User: A cysteine in a loop marks the site where an antibody Fv meets its target, 8-oxo-dGTP diphosphatase from Alphaproteobacteria.

Target: MPTPFRPRTLLVSAGILINSSNEVLLAQRPEGKALAGRWEFPGGKVEAPESPEDGLIRELQEEIGVTVAIEALEPFTFVSENCGAFHLLMPLYLIRKWEGTPIGREGQALEWAPVSTLGDYSMPKPDLPLIPKLQERLG

Starting Fv: VH: EVQLQQSGAELVKPGASVKLSCTSSGFSITFFIIQWVKQRPEEGLEWIGRIYPGDGDTKYDPKFQGKATITVDTSSNTAYLQLNSLTSEDTALYYCTRLFEIPGFEDEYWGQGTLVTVSA VL: DIQMTQSPASLSASVGETVTITCRASGNIKNSLSWFQQKQGKSPQLLVYSGSTLADGVPSRFSGSGSGTQYSLKINSLQPEDFGTYYCQHTYNNLYTFGGGTKLEIK

Predicted complex (target, then binder):
Amino acid sequence: MPTPFRPRTLLVSAGILINSSNEVLLAQRPEGKALAGRWEFPGGKVEAPESPEDGLIRELQEEIGVTVAIEALEPFTFVSENCGAFHLLMPLYLIRKWEGTPIGREGQALEWAPVSTLGDYSMPKPDLPLIPKLQERLG
Amino acid sequence: EVQLQQSGAELVKPGASVKLSCTSSGFSITFFIIQWVKQRPEEGLEWIGRIYPGDGDTKYDPKFQGKATITVDTSSNTAYLQLNSLTSEDTALYYCTRLFEIPGFEDEYWGQGTLVTVSA
Amino acid sequence: DIQMTQSPASLSASVGETVTITCRASGNIKNSLSWFQQKQGKSPQLLVYSGSTLADGVPSRFSGSGSGTQYSLKINSLQPEDFGTYYCQHTYNNLYTFGGGTKLEIK
Repeated sequence: MPTPFRPRTLLVSAGILINSSNEVLLAQRPEGKALAGRWEFPGGKVEAPESPEDGLIRELQEEIGVTVAIEALEPFTFVSENCGAFHLLMPLYLIRKWEGTPIGREGQALEWAPVSTLGDYSMPKPDLPLIPKLQERLG
Repeated sequence: EVQLQQSGAELVKPGASVKLSCTSSGFSITFFIIQWVKQRPEEGLEWIGRIYPGDGDTKYDPKFQGKATITVDTSSNTAYLQLNSLTSEDTALYYCTRLFEIPGFEDEYWGQGTLVTVSA
Repeated sequence: DIQMTQSPASLSASVGETVTITCRASGNIKNSLSWFQQKQGKSPQLLVYSGSTLADGVPSRFSGSGSGTQYSLKINSLQPEDFGTYYCQHTYNNLYTFGGGTKLEIK
């Protein structure tokens, strides 16, 4: 009898920046990355010993050059998916306040998308269930 | 444990076609890129191409356009590599791999390989 | 199409030595470069991605470096388990290309 497999959890934090026009910020995966050309919410792997919040704040500064205070992170939802060798757990935070102007510091294009148009963007499969949740919350 | 189970060894005649399979268990392959890689005996690795099962998008190395066709059946979590018009140059070990990538993390798992022998 | 030139093709070294393997791309690949190790009779395994980031479980004696068109894999203080064949691969432009490989042998 084989021993049951219990995959480790991969913790990833993502931020949904919302501007005064109720649009959300999408970042396009640049050339050289898997799924180049697809749109996603900015974020990345949480590195020990970071909290999910501190990891997201770091990733937003690195990727899009904005500074976000921890109290500006509003817990929203999470993605939880079995990926075989690991289990993806991705908390998502709504963010309405930040310092600086978002700019793709890692080669990504940035776009402000009205919530009603999110379905028109080509996104990675794990992100698709977020669209109706955002439309309900922000719609 | 991640399982990429590749189909068994193939012995085929020149001019024939062969279809190799690569099956994932326990998760949907639509979250990954599936790639195929060729390694002739005692030679290096050659990238054949890849598919994103989430939308079916494919890319091939120009050397393999017309030779190789990558497809997927998402209901069975299986990717396929079809090789046409086989010659002795196609005798090789064929690997499938899966790739997951996000900022700060990349994971790539390789199947065990399928040996294809083209012999008169 | 971006070509990869890997050097040297073979390398002999003793346990405890430090070695460096190099890959040159024919065009700027913007750190979209991975390194793989293949031991005899085994599938390749990812060591480094994005030019310099170690894959999970890879010992810290491995390091990747470089930018633009030139990249290196450095192995400090070689261990007996490090002997095998190493490949670089670029992933730029959705057209992934392996280098020719470097066979690392015990001296």

How is that cysteine held?

Reply: Cys83 lies against H:Phe27 and H:Phe32, and its backbone hydrogen-bonds to H:Arg98. H: and L: mark the binder's heavy and light chains, each numbered sequentially; unprefixed residues are the target's. All structures and binding effects here are computed, not measured. Each mutant is compared with the parent, the best design so far.

User: H:Phe100 touches Phe86, H:Phe105 touches Arg8, Leu10, Lys45 and Phe86, and L:Tyr96 grazes Ala34. Estimate whether H:F100Y/H:F105L/L:Y96S improves, impairs or maintains binding.

Reply: It likely impairs binding greatly. No reliable bound arrangement emerges. Altering both rings beside Phe86 may disrupt a hydrophobic patch, but no substitution is isolated.

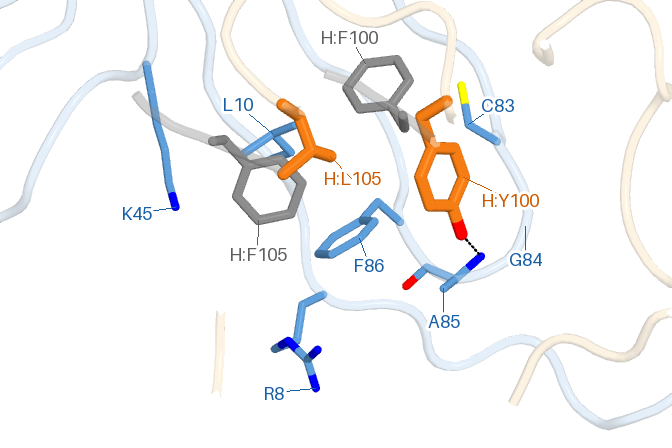
H:F105L and H:F100Y near Arg8, Leu10, Lys45 and Phe86, with old side chains gray, new ones orange and target residues blue. In every panel, a dashed line is a polar contact in that particular model; the text follows the consensus of the predictions, so the two can differ.

User: The H:Gly26 backbone hydrogen-bonds to Asn82, and H:Phe105 covers the Leu10 and Phe86 patch. After H:G26Y/H:F105L, does the binder attach better?

Reply: No, it is predicted to attach far less well, with no dependable placement. H:F105L recurs, suggesting that the ring matters, though replacing the flexible glycine could also strain CDR-H1.

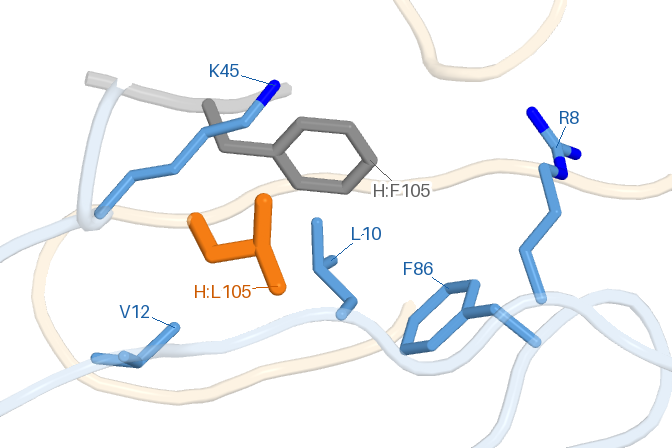
H:F105L with Arg8, Leu10, Val12, Lys45 and Phe86.

User: H:Gly54 brushes Lys125, and H:Asp107 rests on Phe86. Would H:G54Y/H:D107V make a poorer binder?

Reply: Yes, a much poorer one is predicted, and its position is uncertain. Tyrosine may crowd the CDR-H2 turn, or valine may unsettle the base of CDR-H3.

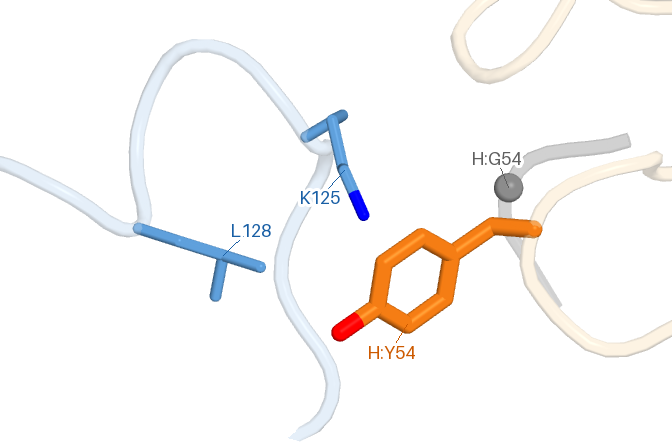
H:G54Y, overlaid on the parent's pose, near Lys125 and Leu128.

User: H:Phe31 contacts Glu81, Lys125 and Pro126. L:Asn93 skims Glu31 and Gly32, and L:Asn94 skims Glu31 and Ala36. Is H:F31D/L:N93R/L:N94G favourable or unfavourable for binding?

Reply: Unfavourable, as modelled. H:Asp31 forms a salt bridge with Lys125, which also gains a hydrogen bond from H:Thr30, but the aspartate sits near the negative Glu81. Repulsion and lost packing may outweigh those gains. L:Arg93 stays marginal, and L:Gly94 makes no lasting contact.

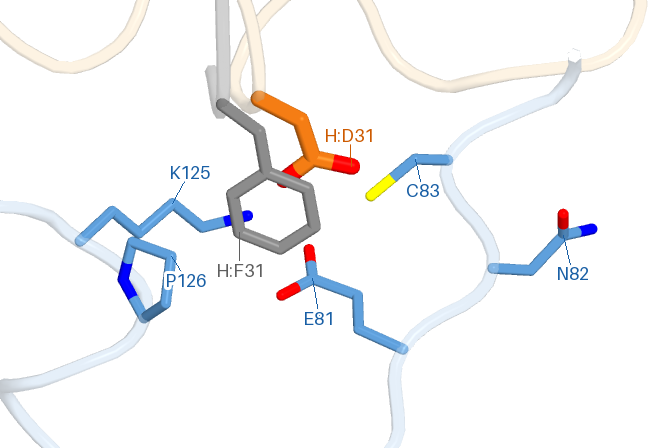
H:F31D among Glu81, Lys125 and Pro126.

User: H:Phe31 has those same partners, and H:Ile33 touches Ala34 and Leu35. Does H:F31M/H:I33V hurt binding?

Reply: No, predicted binding is essentially unchanged, so the parent stays. H:Met31 reaches Glu81, Cys83 and Pro126. H:Val33 keeps only Leu35, but H:Leu99 takes up Ala34 and H:Tyr52 bonds to the Leu35 backbone, perhaps compensating.

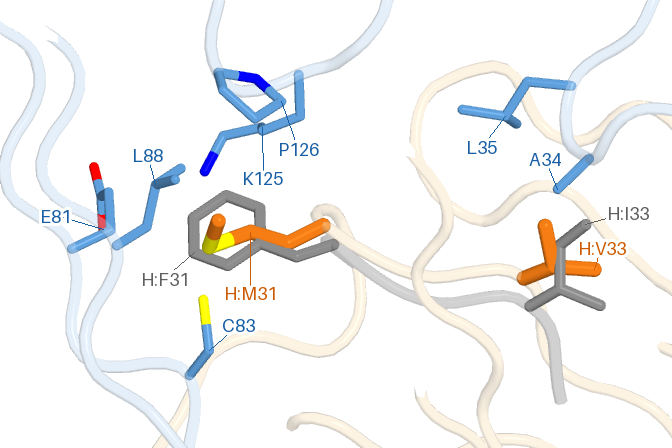
H:F31M and H:I33V with Ala34, Leu35, Glu81, Cys83 and Pro126.

User: H:Phe27 lies on Cys83 and Gly84, H:Leu99 grazes Ala34, and L:Tyr92 touches Glu31. Estimate the effect of H:F27Y/H:L99P/L:Y92F.

Reply: It likely impairs binding severely, leaving no trustworthy complex. The added hydroxyl may fit poorly by Cys83, or proline may distort CDR-H3.

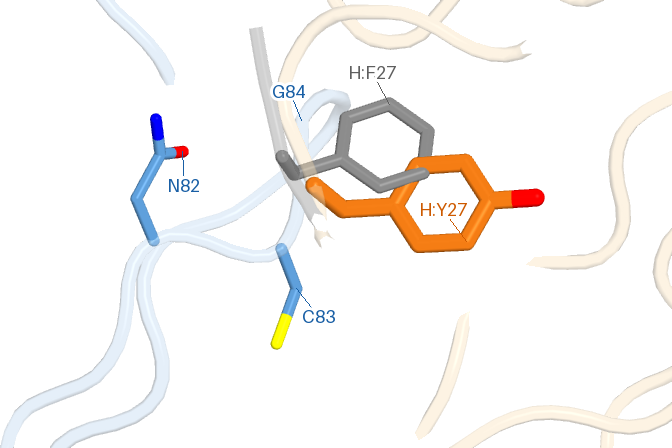
H:F27Y, overlaid on the parent's pose, beside Asn82, Cys83 and Gly84.

User: H:Phe27 covers Cys83 and Gly84, while H:Asp55 pairs with Arg38. After H:F27Q/H:D55Q, does the binder attach better?

Reply: No, it is expected to attach far less well, and its placement is unresolved. Removing both an aromatic contact and a charge pair plausibly loosens two separate anchors.

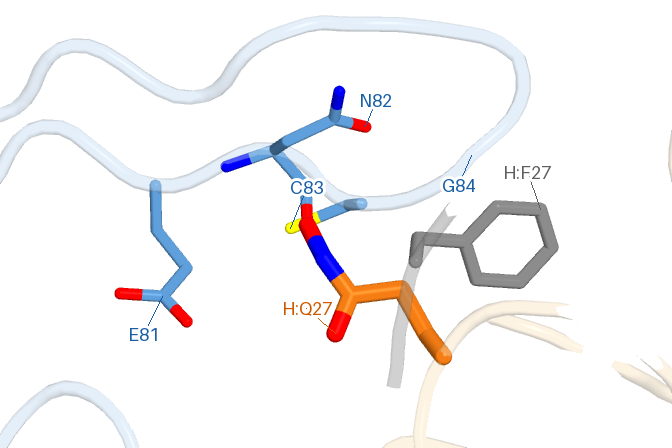
H:F27Q with Glu81, Asn82, Cys83 and Gly84.

User: H:Thr30 only just reaches Lys125, and L:Thr91 hydrogen-bonds to the Gly32 backbone. Suppose H:T30E/L:T91N were present. Would the binder be poorer?

Reply: No, it is predicted to be better and becomes the parent. H:Glu30 lies along Lys125 and forms a salt bridge, while L:Asn91 keeps the hydrogen bond and adds packing against Gly32. H:Asp57 now pairs with Arg38 and H:Tyr52 meets Pro124, though H:Phe105 leaves Arg8. Matching the target's positive charges probably helps, but neither substitution can take sole credit.

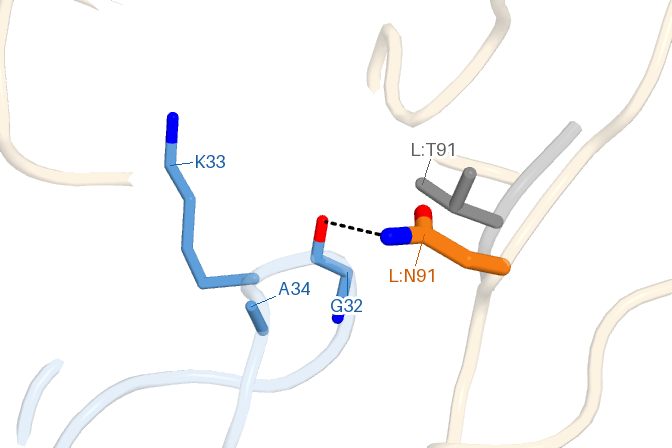
L:T91N beside Gly32, Lys33 and Ala34.

User: H:Phe31 still contacts Glu81, Lys125 and Pro126, and H:Glu106 has no stable target partner. State whether H:F31L/H:E106R is favourable for binding.

Reply: Favourable in the predictions, and both substitutions carry forward. H:Leu31 touches just Pro126, and H:Arg106 remains unengaged. H:Leu99 gains Ala34 and L:Ser50 bonds to Lys33, while H:Glu30 loses its packing against Lys125 and H:Glu101 loses a salt bridge to Arg29. These mixed changes do not clearly explain the gain.

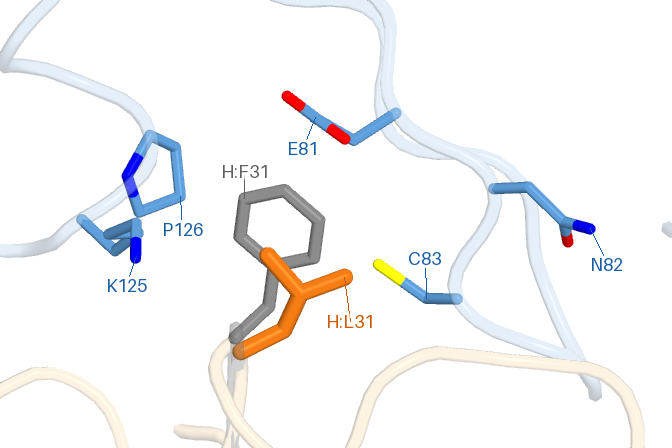
H:F31L near Glu81, Lys125 and Pro126.

User: H:Ile33 touches Ala34 and Leu35, and H:Ile102 touches Val12 and Lys45. Does H:I33V/H:I102V hurt binding?

Reply: No, it is computed to help, giving a new parent. H:Val33 keeps Leu35, and H:Val102 merely brushes Val12 and Arg29. H:Phe100 gains Leu88, H:Glu30 settles back against Lys125, and H:Gln3 meets Ala85 as H:Val2 leaves that loop. Smaller side chains may let their neighbours seat better.

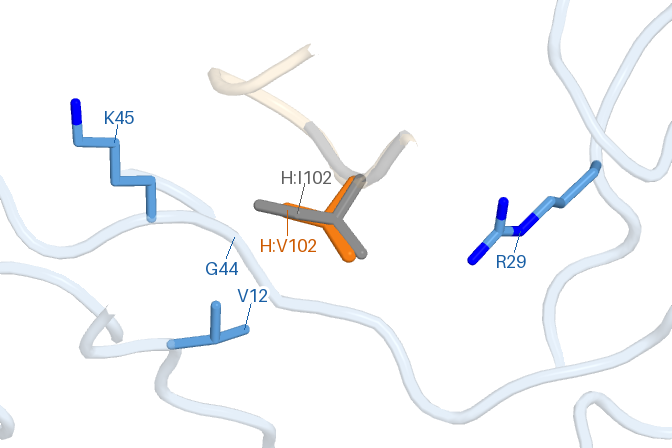
H:I102V with Val12, Arg29, Gly44 and Lys45.

User: H:Phe27 rests on Cys83 and Gly84. H:Glu101 touches Lys33, hydrogen-bonds to the Ala34 backbone and bonds to Arg29 through its own backbone. Estimate the effect of H:F27N/H:E101L.

Reply: It likely impairs binding sharply, with no convincing bound structure. Asparagine lacks the ring's broad face and leucine's side chain cannot hydrogen-bond, so either could be responsible.

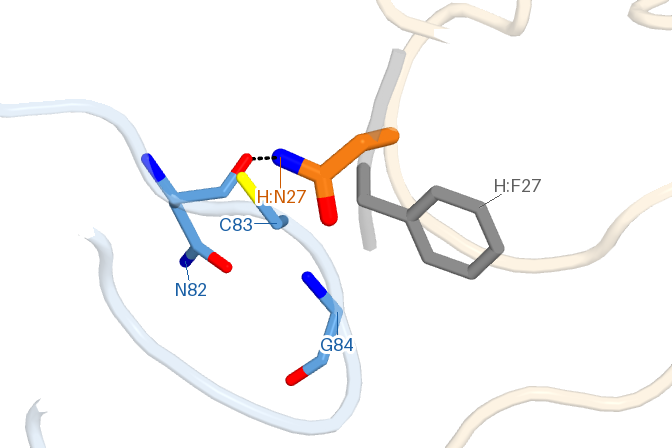
H:F27N beside Asn82, Cys83 and Gly84.

User: H:Phe27 and H:Glu101 have those same contacts, and the L:Asn94 backbone bonds to Glu31. After H:F27V/H:E101Q/L:N94L, does the binder attach better?

Reply: No, modelled attachment is far weaker. H:Val27 touches Asn82 and Cys83, H:Gln101 only grazes Arg29, and L:Leu94 meets Ala36. H:Gly26 loses Asn82, H:Phe100 loses Leu88 and L:Tyr92 loses Glu31. The grip on both target loops seems to slacken, though the causes cannot be separated.

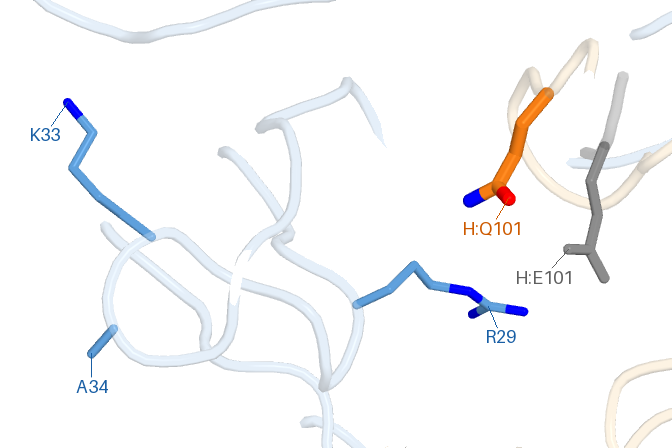
H:E101Q with Arg29, Lys33 and Ala34.

User: H:Pro53, H:Glu108 and L:Thr53 make no consistent target contact. Would H:P53A/H:E108N/L:T53N make a poorer binder?

Reply: No, a better one is predicted, and it becomes the parent. The new residues do not engage the target either. H:Tyr52 gains Pro124 and L:Asn94 trades Glu31 for the Ala36 backbone, while H:Phe100 leaves Leu10 and H:Pro103 leaves Glu63. The benefit is presumably indirect, perhaps through loop shape.

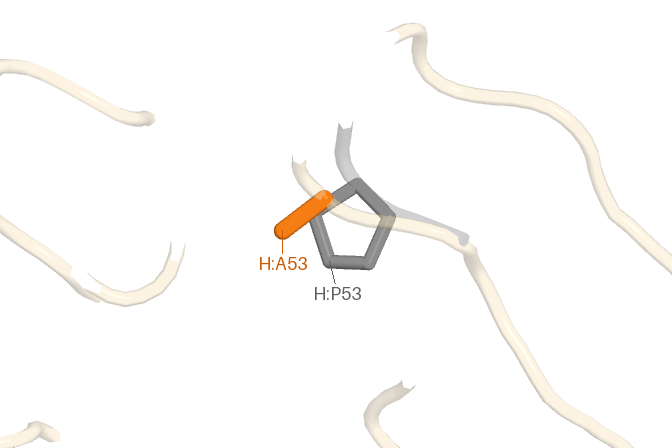
H:P53A, with no target residue close enough to draw.

User: In this parent, H:Leu31 contacts Glu81, Lys125 and Pro126, and L:Asn91 touches Gly32 and bonds to its backbone. Is H:L31I/L:N91I favourable or unfavourable?

Reply: Neither; the prediction looks neutral, and the parent stays. H:Ile31 touches Cys83 and Pro126, and L:Ile91 lies against Gly32 and Lys33 without the hydrogen bond. H:Phe32 loses Cys83 and L:Asn94 loses its Ala36 bond. New packing may offset those losses.

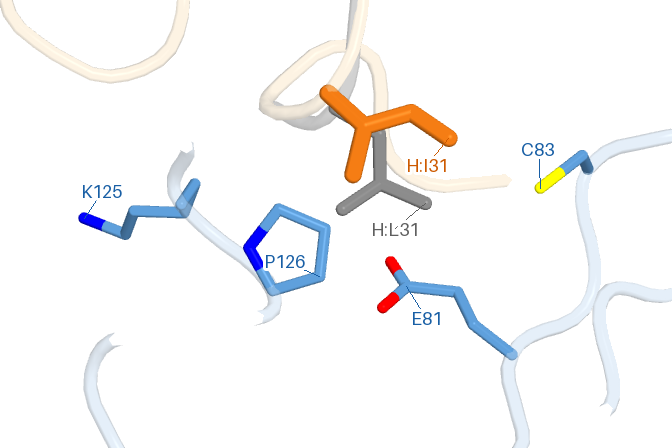
H:L31I among Glu81, Cys83, Lys125 and Pro126.

User: Which design is best overall, and what does this target want?

Reply: The best carries H:T30E/H:F31L/H:I33V/H:P53A/H:I102V/H:E106R/H:E108N/L:T53N/L:T91N and is predicted to bind far better than the start, with a confidently modelled interface.

Final Fv: VH: EVQLQQSGAELVKPGASVKLSCTSSGFSIELFVIQWVKQRPEEGLEWIGRIYAGDGDTKYDPKFQGKATITVDTSSNTAYLQLNSLTSEDTALYYCTRLFEVPGFRDNYWGQGTLVTVSA VL: DIQMTQSPASLSASVGETVTITCRASGNIKNSLSWFQQKQGKSPQLLVYSGSNLADGVPSRFSGSGSGTQYSLKINSLQPEDFGTYYCQHNYNNLYTFGGGTKLEIK

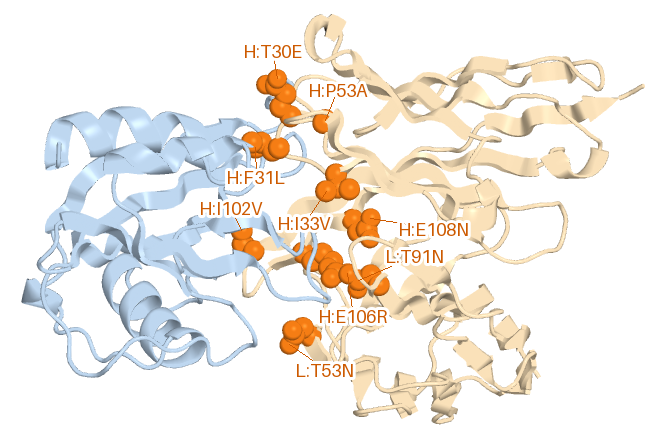
The whole final complex, with the target pale blue, the binder pale orange and side chains that differ from the start as orange spheres.

The predictions favour aromatic rings on the cysteine's loop: H:Phe27 and H:Phe32 against Cys83, and H:Phe100 and H:Phe105 around Phe86. They favour acids facing the target's basic residues, with H:Glu30 at Lys125, H:Asp55 and H:Asp57 at Arg38, and L:Asp56 at Arg8 and Lys45. Hydrogen bonds from H:Glu101, L:Asn91 and L:Asn94 hold the backbone from Gly32 to Ala36. Modest nonpolar side chains suffice at H:31, H:33 and H:102.

They disfavour aspartate at H:31 beside Glu81, replacement of H:Phe27, H:Glu101 or H:Phe105, tyrosine in place of H:Gly26 or H:Gly54, and proline at H:99. Because every mutant combines substitutions, each of these preferences remains an inference.